Designing a nanobody against a Burkholderiales response regulator

How does a protein grip a surface where charged and oily side chains lie side by side? This site on a response regulator from Burkholderiales mixes basic, acidic and hydrophobic residues across helices, strands and a loop. Water already suits the charged groups, so a binder must repay any water it displaces while also fitting the shape beneath.

The target sequence is: MQPSASVDFQAKTAAQLSVARILIADDNVDAADTLAMLLETSRYETRTAYNGEQAVELAQSFHPDLAILDINMPVMDGYEACRRLKSMDGPTPILVALTGRGQPADKALARAAGFDIHLLKPTDGGELCRLVDRALADR

The starting binder, a nanobody (VHH), is: QVQLVESGGGLVQSGDSLRLSCTASGRNFRYADMGWYRQAPGKRRELVADIDPDGKTEYADSVKGRFTISRDNTKDTVYLQMNSLKPEDTAVYYCNAESEPYGRNYWGKGTQVTVSS

Predicted starting complex, target first:
């Protein structure tokens, strides 16, 4: 008799297929693509954007759980992209700023825009993956 | 889990003083940057004052000379003394703490400050 075992198995299989979704926005294409590859080997689904406007557009269909945004991007910078992502309907992704600038004024602007985490470049890929794991687990 | 709890907000008259407090729990914030931000209706949230673990402070230009931030690391508490309040200081005031390497920002739920003329 298979019906009840089949139902339980399908329910567990559907839950096991759920993967966290990571949006990466950085106008340095090689940096964005490299980070996306690293995160995918660590079991995350990724999408990349190369300016803030693309990031906001992608988020509307991709529905990220976490977004990593470079601050200095063309067309729309990371501060404005963050504000727009925070204002979208539905669950807000965890917002990580990745920047080469760490002065107090830069941190205050990132905090005010709504970033949850502010990281200085360069950041070790392994440490970034562990941070992503921790941030998603703490949601 | 982490909690930041603000207190001390209220309705006051122009020229009055208020003292805000924010107590952090659920994590050791002794080595964290802590600060106050505010958001008036229809405005973007902005820094008011920030204090690092060594006591170094930064202030928004609009509050310099009137507001003083301080911290008590033994109580995981940050304070904002607000003197010579003006109607334009009316806002929700949010406590912020940034903990540890790759620091995650934590926020309180905010406390309303209303300054009538």
């Amino acid at each position: 008799m298979q019906p009840s075992a089949s139902v339980d198995f399908q329910a567990k299989t559907a839950a096991q297929l759920s993967v966290a979704r990571i949006l990466i926005a950085d106008d340095n294409v090689d940096a964005a693509d490299t980070l996306a590859m690293l995160l995918e080997t660590s079991r995350y689904e990724t999408r990349t954007a190369y300016n803030g406007e693309q990031a906001v557009e992608l988020a509307q269909s991709f529905h990220p759980d976490l977004a990593i945004l470079d601050i200095n991007m063309p067309v729309m910078d990371g501060y404005e992209a963050c504000r727009r992502l925070k204002s979208m309907d539905g669950p807000t992704p965890i917002l990580v700023a990745l920047t080469g600038r760490g002065q107090p004024a830069d941190k205050a602007l990132a905090r005010a825009a709504g970033f949850d985490i502010h990281l200085l470049k360069p950041t070790d890929g392994g440490e970034l993956c562990r941070l992503v794991d921790r941030a998603l687990a703490d949601r | 889990q982490v909690q930041l709890v603000e207190s001390g907000g209220g309705l006051v008259q122009s020229g009055d003083s208020l003292r805000l407090s924010c107590t952090a729990s659920g994590r050791n914030f002794r080595y964290a940057d802590m600060g106050w931000y505010r958001q008036a209706p229809g405005k973007r949230r902005e820094l008011v004052a920030d204090i690092d673990p060594d006591g170094k402070t930064e202030y928004a230009d609009s509050v310099k000379g009137r507001f003083t931030i301080s911290r008590d690391n033994t109580k995981d508490t940050v304070y904002l003394q607000m003197n010579s309040l003006k109607p334009e200081d009316t806002a929700v005031y949010y406590c912020n703490a940034e903990s540890e390497p790759y620091g995650r920002n934590y926020w309180g739920k905010g406390t309303q400050v209303t300054v009538s003329s």

Residues are numbered sequentially along each chain, not by an antibody scheme. All structures and outcomes here come from calculation, and none from experiment.

In the starting model, the binder's Asp33, Asp50 and Glu98, from the loops CDR1, CDR2 and CDR3 respectively, form salt bridges with the target's Arg111. Further along, CDR3 meets target residues Asp116, Ile117 and Leu131, while the nanobody's framework rests against nearby helices.

What happens if we mutate the binder's tyrosine 102 to isoleucine, in CDR3?

Prediction: The calculation strongly favors this mutant, which becomes the best design so far. Tyr102 touches only the target's Leu131, whereas Ile102 lies against Leu131, Arg134 and Ala135, and the binder's Arg104 gains contact with target Ile94. A compact, branched hydrocarbon probably fits this helical surface better than a broad ring.

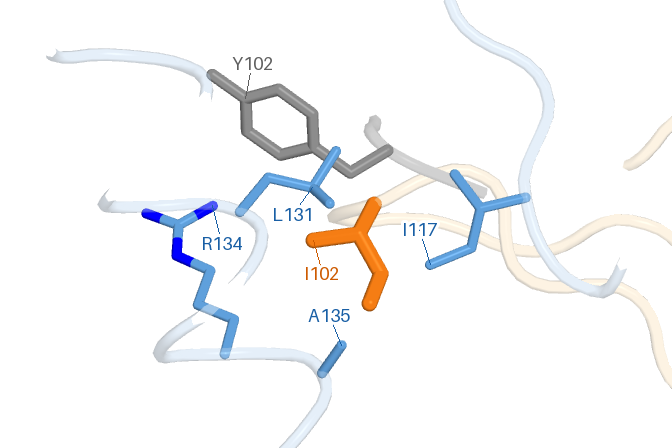
Tyrosine 102 to isoleucine, with the old binder laid onto the new pose, shows the old side chain in gray, the new in orange, and target Ile117, Leu131, Arg134 and Ala135 in blue. Each close-up shows one of several predicted models, with close polar atoms joined by dashes; a bond that most other predictions lack is treated as absent in the text.

What if we now change isoleucine 102 to phenylalanine?

Prediction: Computed affinity falls sharply, and Ile102 stays. Phe102 keeps the same target neighbors and even adds Ile117, so the contacts alone do not explain the loss. Since both aromatic residues fare worse than isoleucine, shape may matter more here than reach.

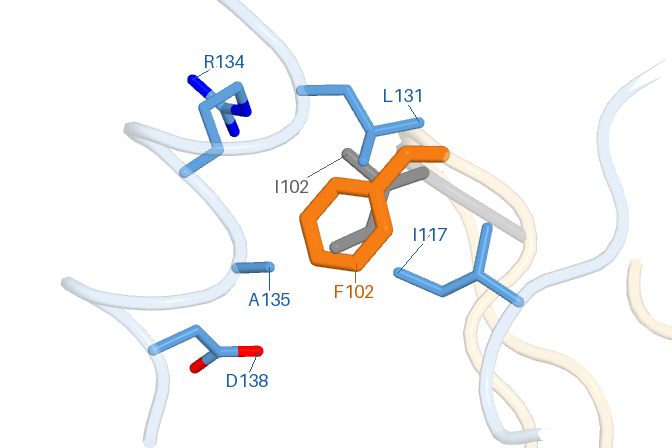
Isoleucine 102 to phenylalanine is shown with target Ile117, Leu131, Arg134, Ala135 and Asp138.

How does the complex respond to mutating asparagine 105 to tyrosine, also in CDR3?

Prediction: The mutation is predicted to destabilize the complex greatly and is dropped. Asn105 hydrogen-bonds to the target's Arg111 and to the backbone of Asp116, and its own backbone pairs with that of Asp116. With tyrosine, the model finds no reliable placement for the binder. A bulky ring plausibly cannot fit this close polar arrangement.

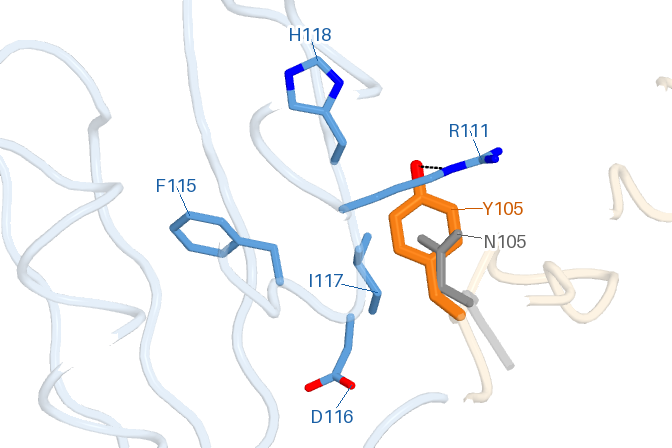
Asparagine 105 to tyrosine appears beside target Arg111, Phe115, Asp116, Ile117 and His118.

And next door in the binder, what comes of changing arginine 104 to tyrosine?

Prediction: Modelled affinity rises, and Tyr104 joins Ile102 in the best design so far. Arg104 leans on the target's Ile94, while Tyr104 lies against Asp116 and Ile117. The flat ring may cover this junction of loop and strand better than a flexible, charged chain does.

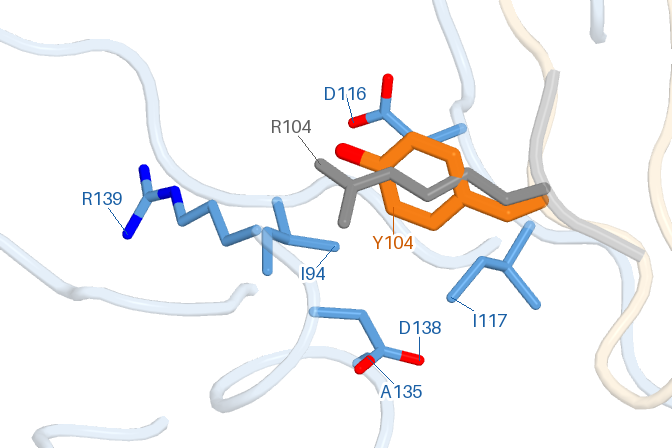
Arginine 104 to tyrosine is drawn among target residues including Ile94, Asp116 and Ile117.

Suppose we combine aspartate 33 to alanine, in CDR1, with asparagine 96 to glycine, in CDR3. What follows?

Prediction: The pair is strongly disfavored by the calculation, and neither is kept. Beforehand, Asp33 forms a salt bridge with the target's Arg111, which Asn96 only grazes. Afterward, the binder cannot be positioned with any certainty. Lost charge pairing or a loop loosened by glycine could be responsible, and this mutant cannot separate them.

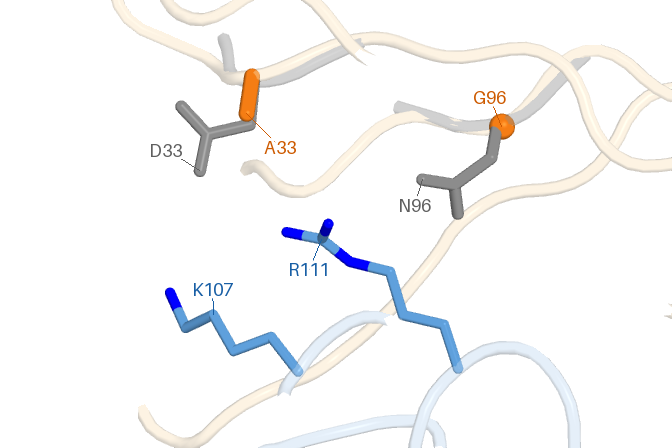
Aspartate 33 to alanine and asparagine 96 to glycine are laid onto the earlier design's pose, near target Lys107 and Arg111.

What about aspartate 33 to tryptophan together with aspartate 50 to glutamine, in CDR1 and CDR2?

Prediction: Expected affinity drops steeply, so both aspartates remain. Each normally pairs with the target's Arg111. In the mutant, Trp33 makes no lasting contact with the target, and Gln50 offers Arg111 a neutral hydrogen bond. The arginine likely prefers charged partners, though we cannot divide the blame between the mutations.

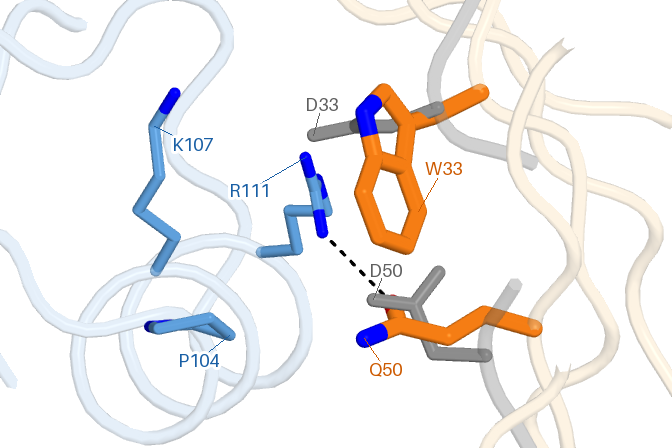
Aspartate 33 to tryptophan and aspartate 50 to glutamine are shown with target Pro104, Lys107 and Arg111.

What do you expect from arginine 30 to serine, in CDR1?

Prediction: Computed affinity is essentially unchanged, and the best design so far keeps Arg30. Neither side chain holds a steady contact with the target, which is probably why losing this charge matters so little.

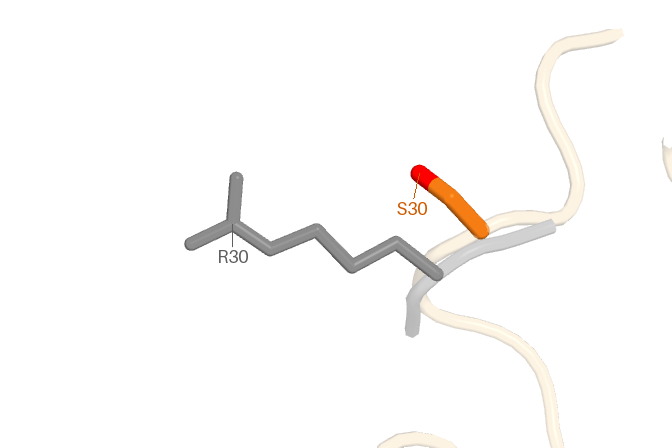
Arginine 30 to serine is shown with no target residue close enough to draw.

Returning to CDR3, how does asparagine 105 to aspartate fare?

Prediction: The calculation heavily disfavors it, and Asn105 is retained. The hydrogen bonds to target Arg111 and the Asp116 backbone give way to a complex too uncertain to interpret. Aspartate matches asparagine in size, but it is charged and its side chain cannot donate a hydrogen bond. Taken with the tyrosine mutant, this suggests a need for a small, neutral donor.

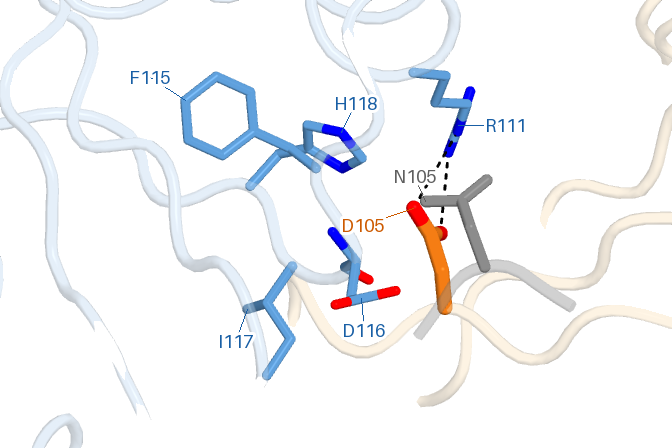
Asparagine 105 to aspartate appears with target Arg111, Phe115, Asp116, Ile117 and His118.

What is the effect of glutamate 98 to lysine, in the same loop?

Prediction: This mutant is predicted to be far less stable as a complex and is set aside. Glu98 bridges to the target's Lys107 and Arg111, whereas Lys98 yields no trustworthy binding arrangement. Reversing the charge presumably turns attraction into repulsion.

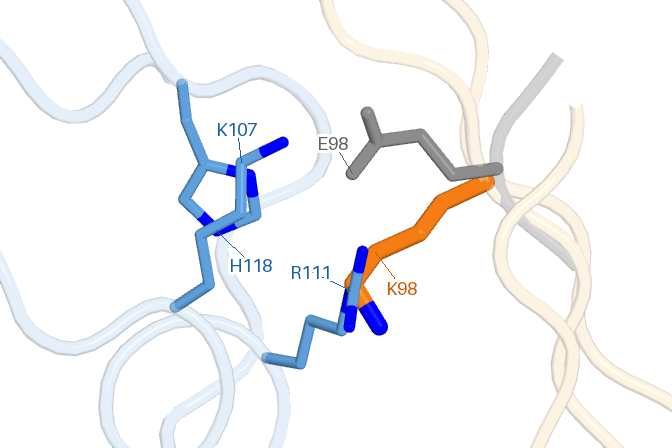
Glutamate 98 to lysine is laid onto the earlier design's pose, beside target Lys107, Arg111 and His118.

Where does changing the binder's isoleucine 102 to methionine lead?

Prediction: Modelled affinity falls a long way, so isoleucine stays. Met102 touches the same target residues, Leu131, Arg134 and Ala135, leaving the loss unexplained by contacts. Isoleucine now outperforms tyrosine, phenylalanine and methionine, perhaps because its short, branched chain fits snugly and has little freedom to lose on binding.

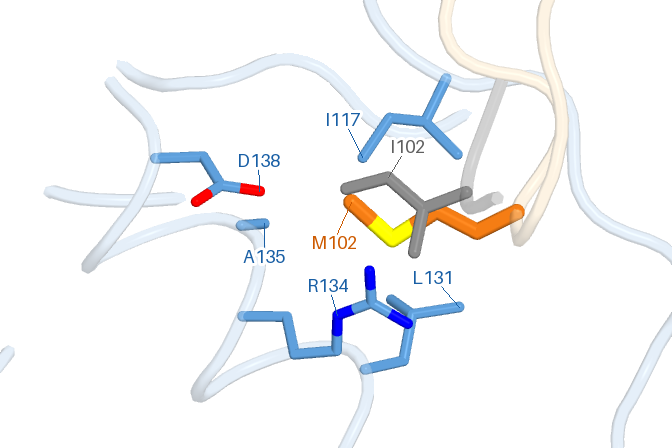
Isoleucine 102 to methionine is drawn against target Ile117, Leu131, Arg134, Ala135 and Asp138.

What if the only mutation is aspartate 33 to leucine, in CDR1?

Prediction: It is predicted to destabilize the complex and is not carried forward. Leu33 merely brushes the target's Arg111, where aspartate forms a salt bridge. The bridges from binder Asp50 to target Arg111 and from binder Glu98 to target Lys107 also vanish, suggesting that these acids work as a network.

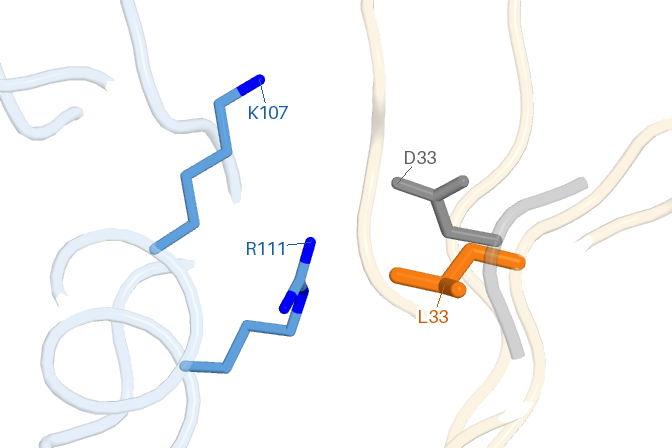
Aspartate 33 to leucine is shown beside target Lys107 and Arg111.

How would you judge proline 101 to aspartate, in CDR3?

Prediction: The mutation is predicted to stabilize the complex and enters the best design so far. Pro101 rests on the target's Arg134. Asp101 keeps that contact and adds a salt bridge to it, while binder Tyr104 gains contact with target Ile94. These gains apparently outweigh bringing the new acid near the target's Asp138.

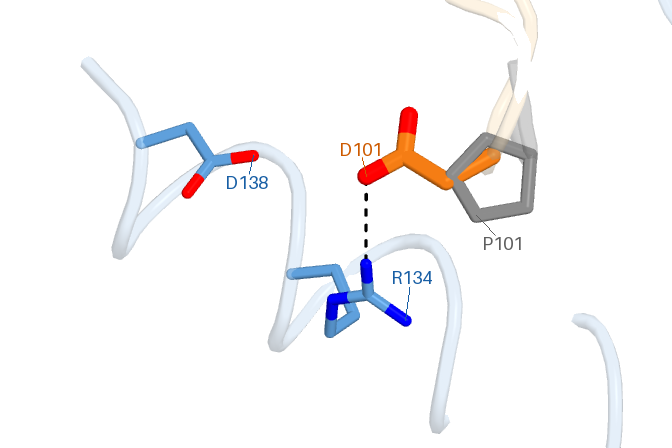
Proline 101 to aspartate appears with target Arg134 and Asp138.

In CDR2, what results from proline 53 to glutamate together with aspartate 54 to glycine?

Prediction: The calculation favors the pair, and both are carried forward. Neither position steadily touches the target before or after, and binder Tyr104 loses its contact with target Ile94, so the contacts do not explain the gain. A change in loop shape is possible, but neither mutation can be credited alone.

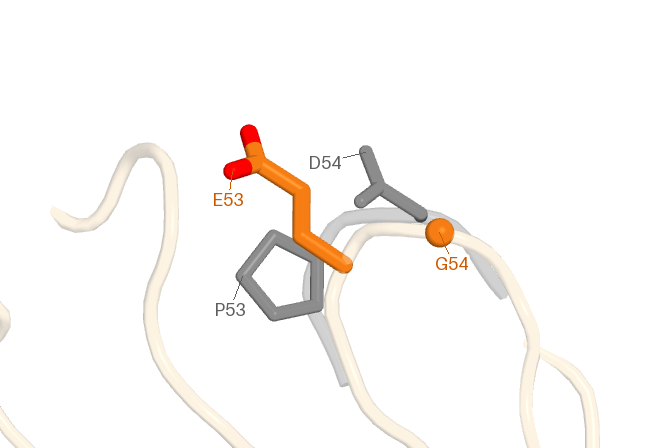
Proline 53 to glutamate and aspartate 54 to glycine are shown with no target residue near enough to draw.

What happens on mutating arginine 27 to tyrosine, in CDR1?

Prediction: Computed affinity falls sharply, and Arg27 stays. In the best design so far, Arg27 forms a salt bridge with the target's Asp138, whereas Tyr27 finds no consistent partner. Binder Asp33 also loses its bridge to target Arg111, although framework Tyr37 gains a hydrogen bond to that arginine. Arg27 may therefore help set the position of the whole loop.

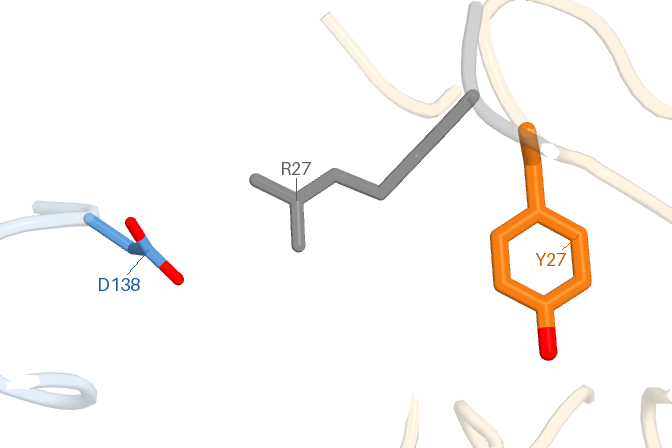
Arginine 27 to tyrosine is drawn with target Asp138.

And what of aspartate 101 to serine, in CDR3?

Prediction: This mutant is disfavored by the calculation, so Asp101 remains. In the current model, Asp101 sits near the like charge of target Asp138 and no longer shows its salt bridge, while Ser101 only skims target Arg134. These contacts do not account for the loss, although a lingering attraction to Arg134 would fit aspartate's advantage over both proline and serine.

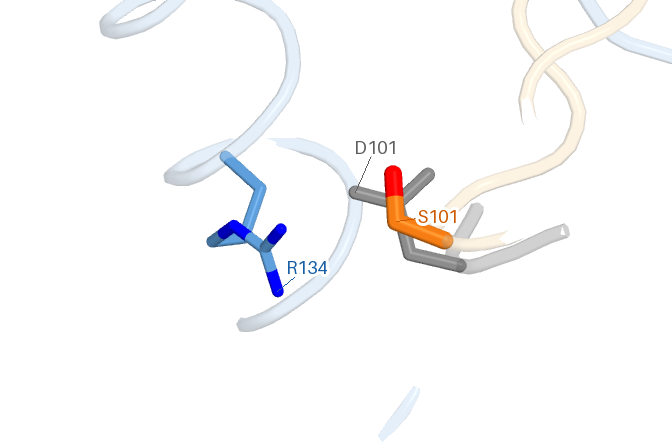
Aspartate 101 to serine is shown beside target Arg134.

The best design overall carries proline 53 to glutamate, aspartate 54 to glycine, proline 101 to aspartate, tyrosine 102 to isoleucine and arginine 104 to tyrosine. The calculation strongly favors it over the start and models its interface with confidence.

Its sequence is: QVQLVESGGGLVQSGDSLRLSCTASGRNFRYADMGWYRQAPGKRRELVADIDEGGKTEYADSVKGRFTISRDNTKDTVYLQMNSLKPEDTAVYYCNAESEDIGYNYWGKGTQVTVSS

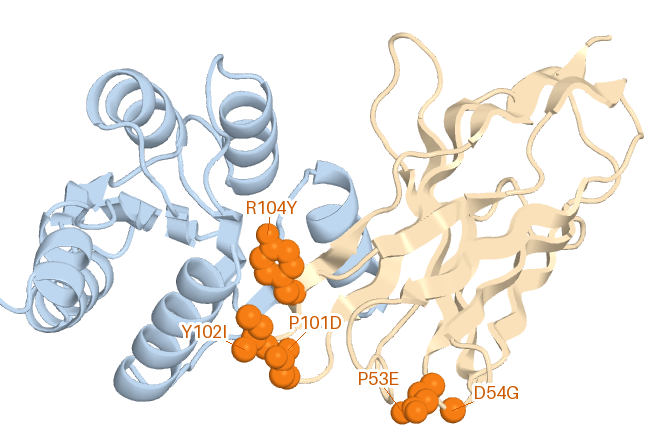
The whole final complex shows the target in pale blue and the binder in pale orange, with side chains that differ from the start as orange spheres.

So what does this target want from a binder? The predictions favor acids at binder positions 33, 50 and 98, gathered around the target's Arg111 and Lys107, with the small amide of Asn105 linking target Arg111 to the Asp116 backbone. Along the helix bearing target Leu131, Arg134 and Asp138, they favor a compact isoleucine at binder position 102, an aspartate at 101 and an arginine at 27. Tyrosine at 104 is preferred over arginine for covering target Asp116 and Ile117, and the binder's Glu53 and Gly54 are favored together without steady contact. Framework residues Tyr37, Arg44, Leu47 and Trp107 also meet the target, but remain untested.

The predictions warn against neutralizing or reversing the binder's acidic cluster, putting a ring or an acid at 105, trading Arg27 for tyrosine, or placing an aromatic or long flexible chain at 102, even when it touches just as much of the target.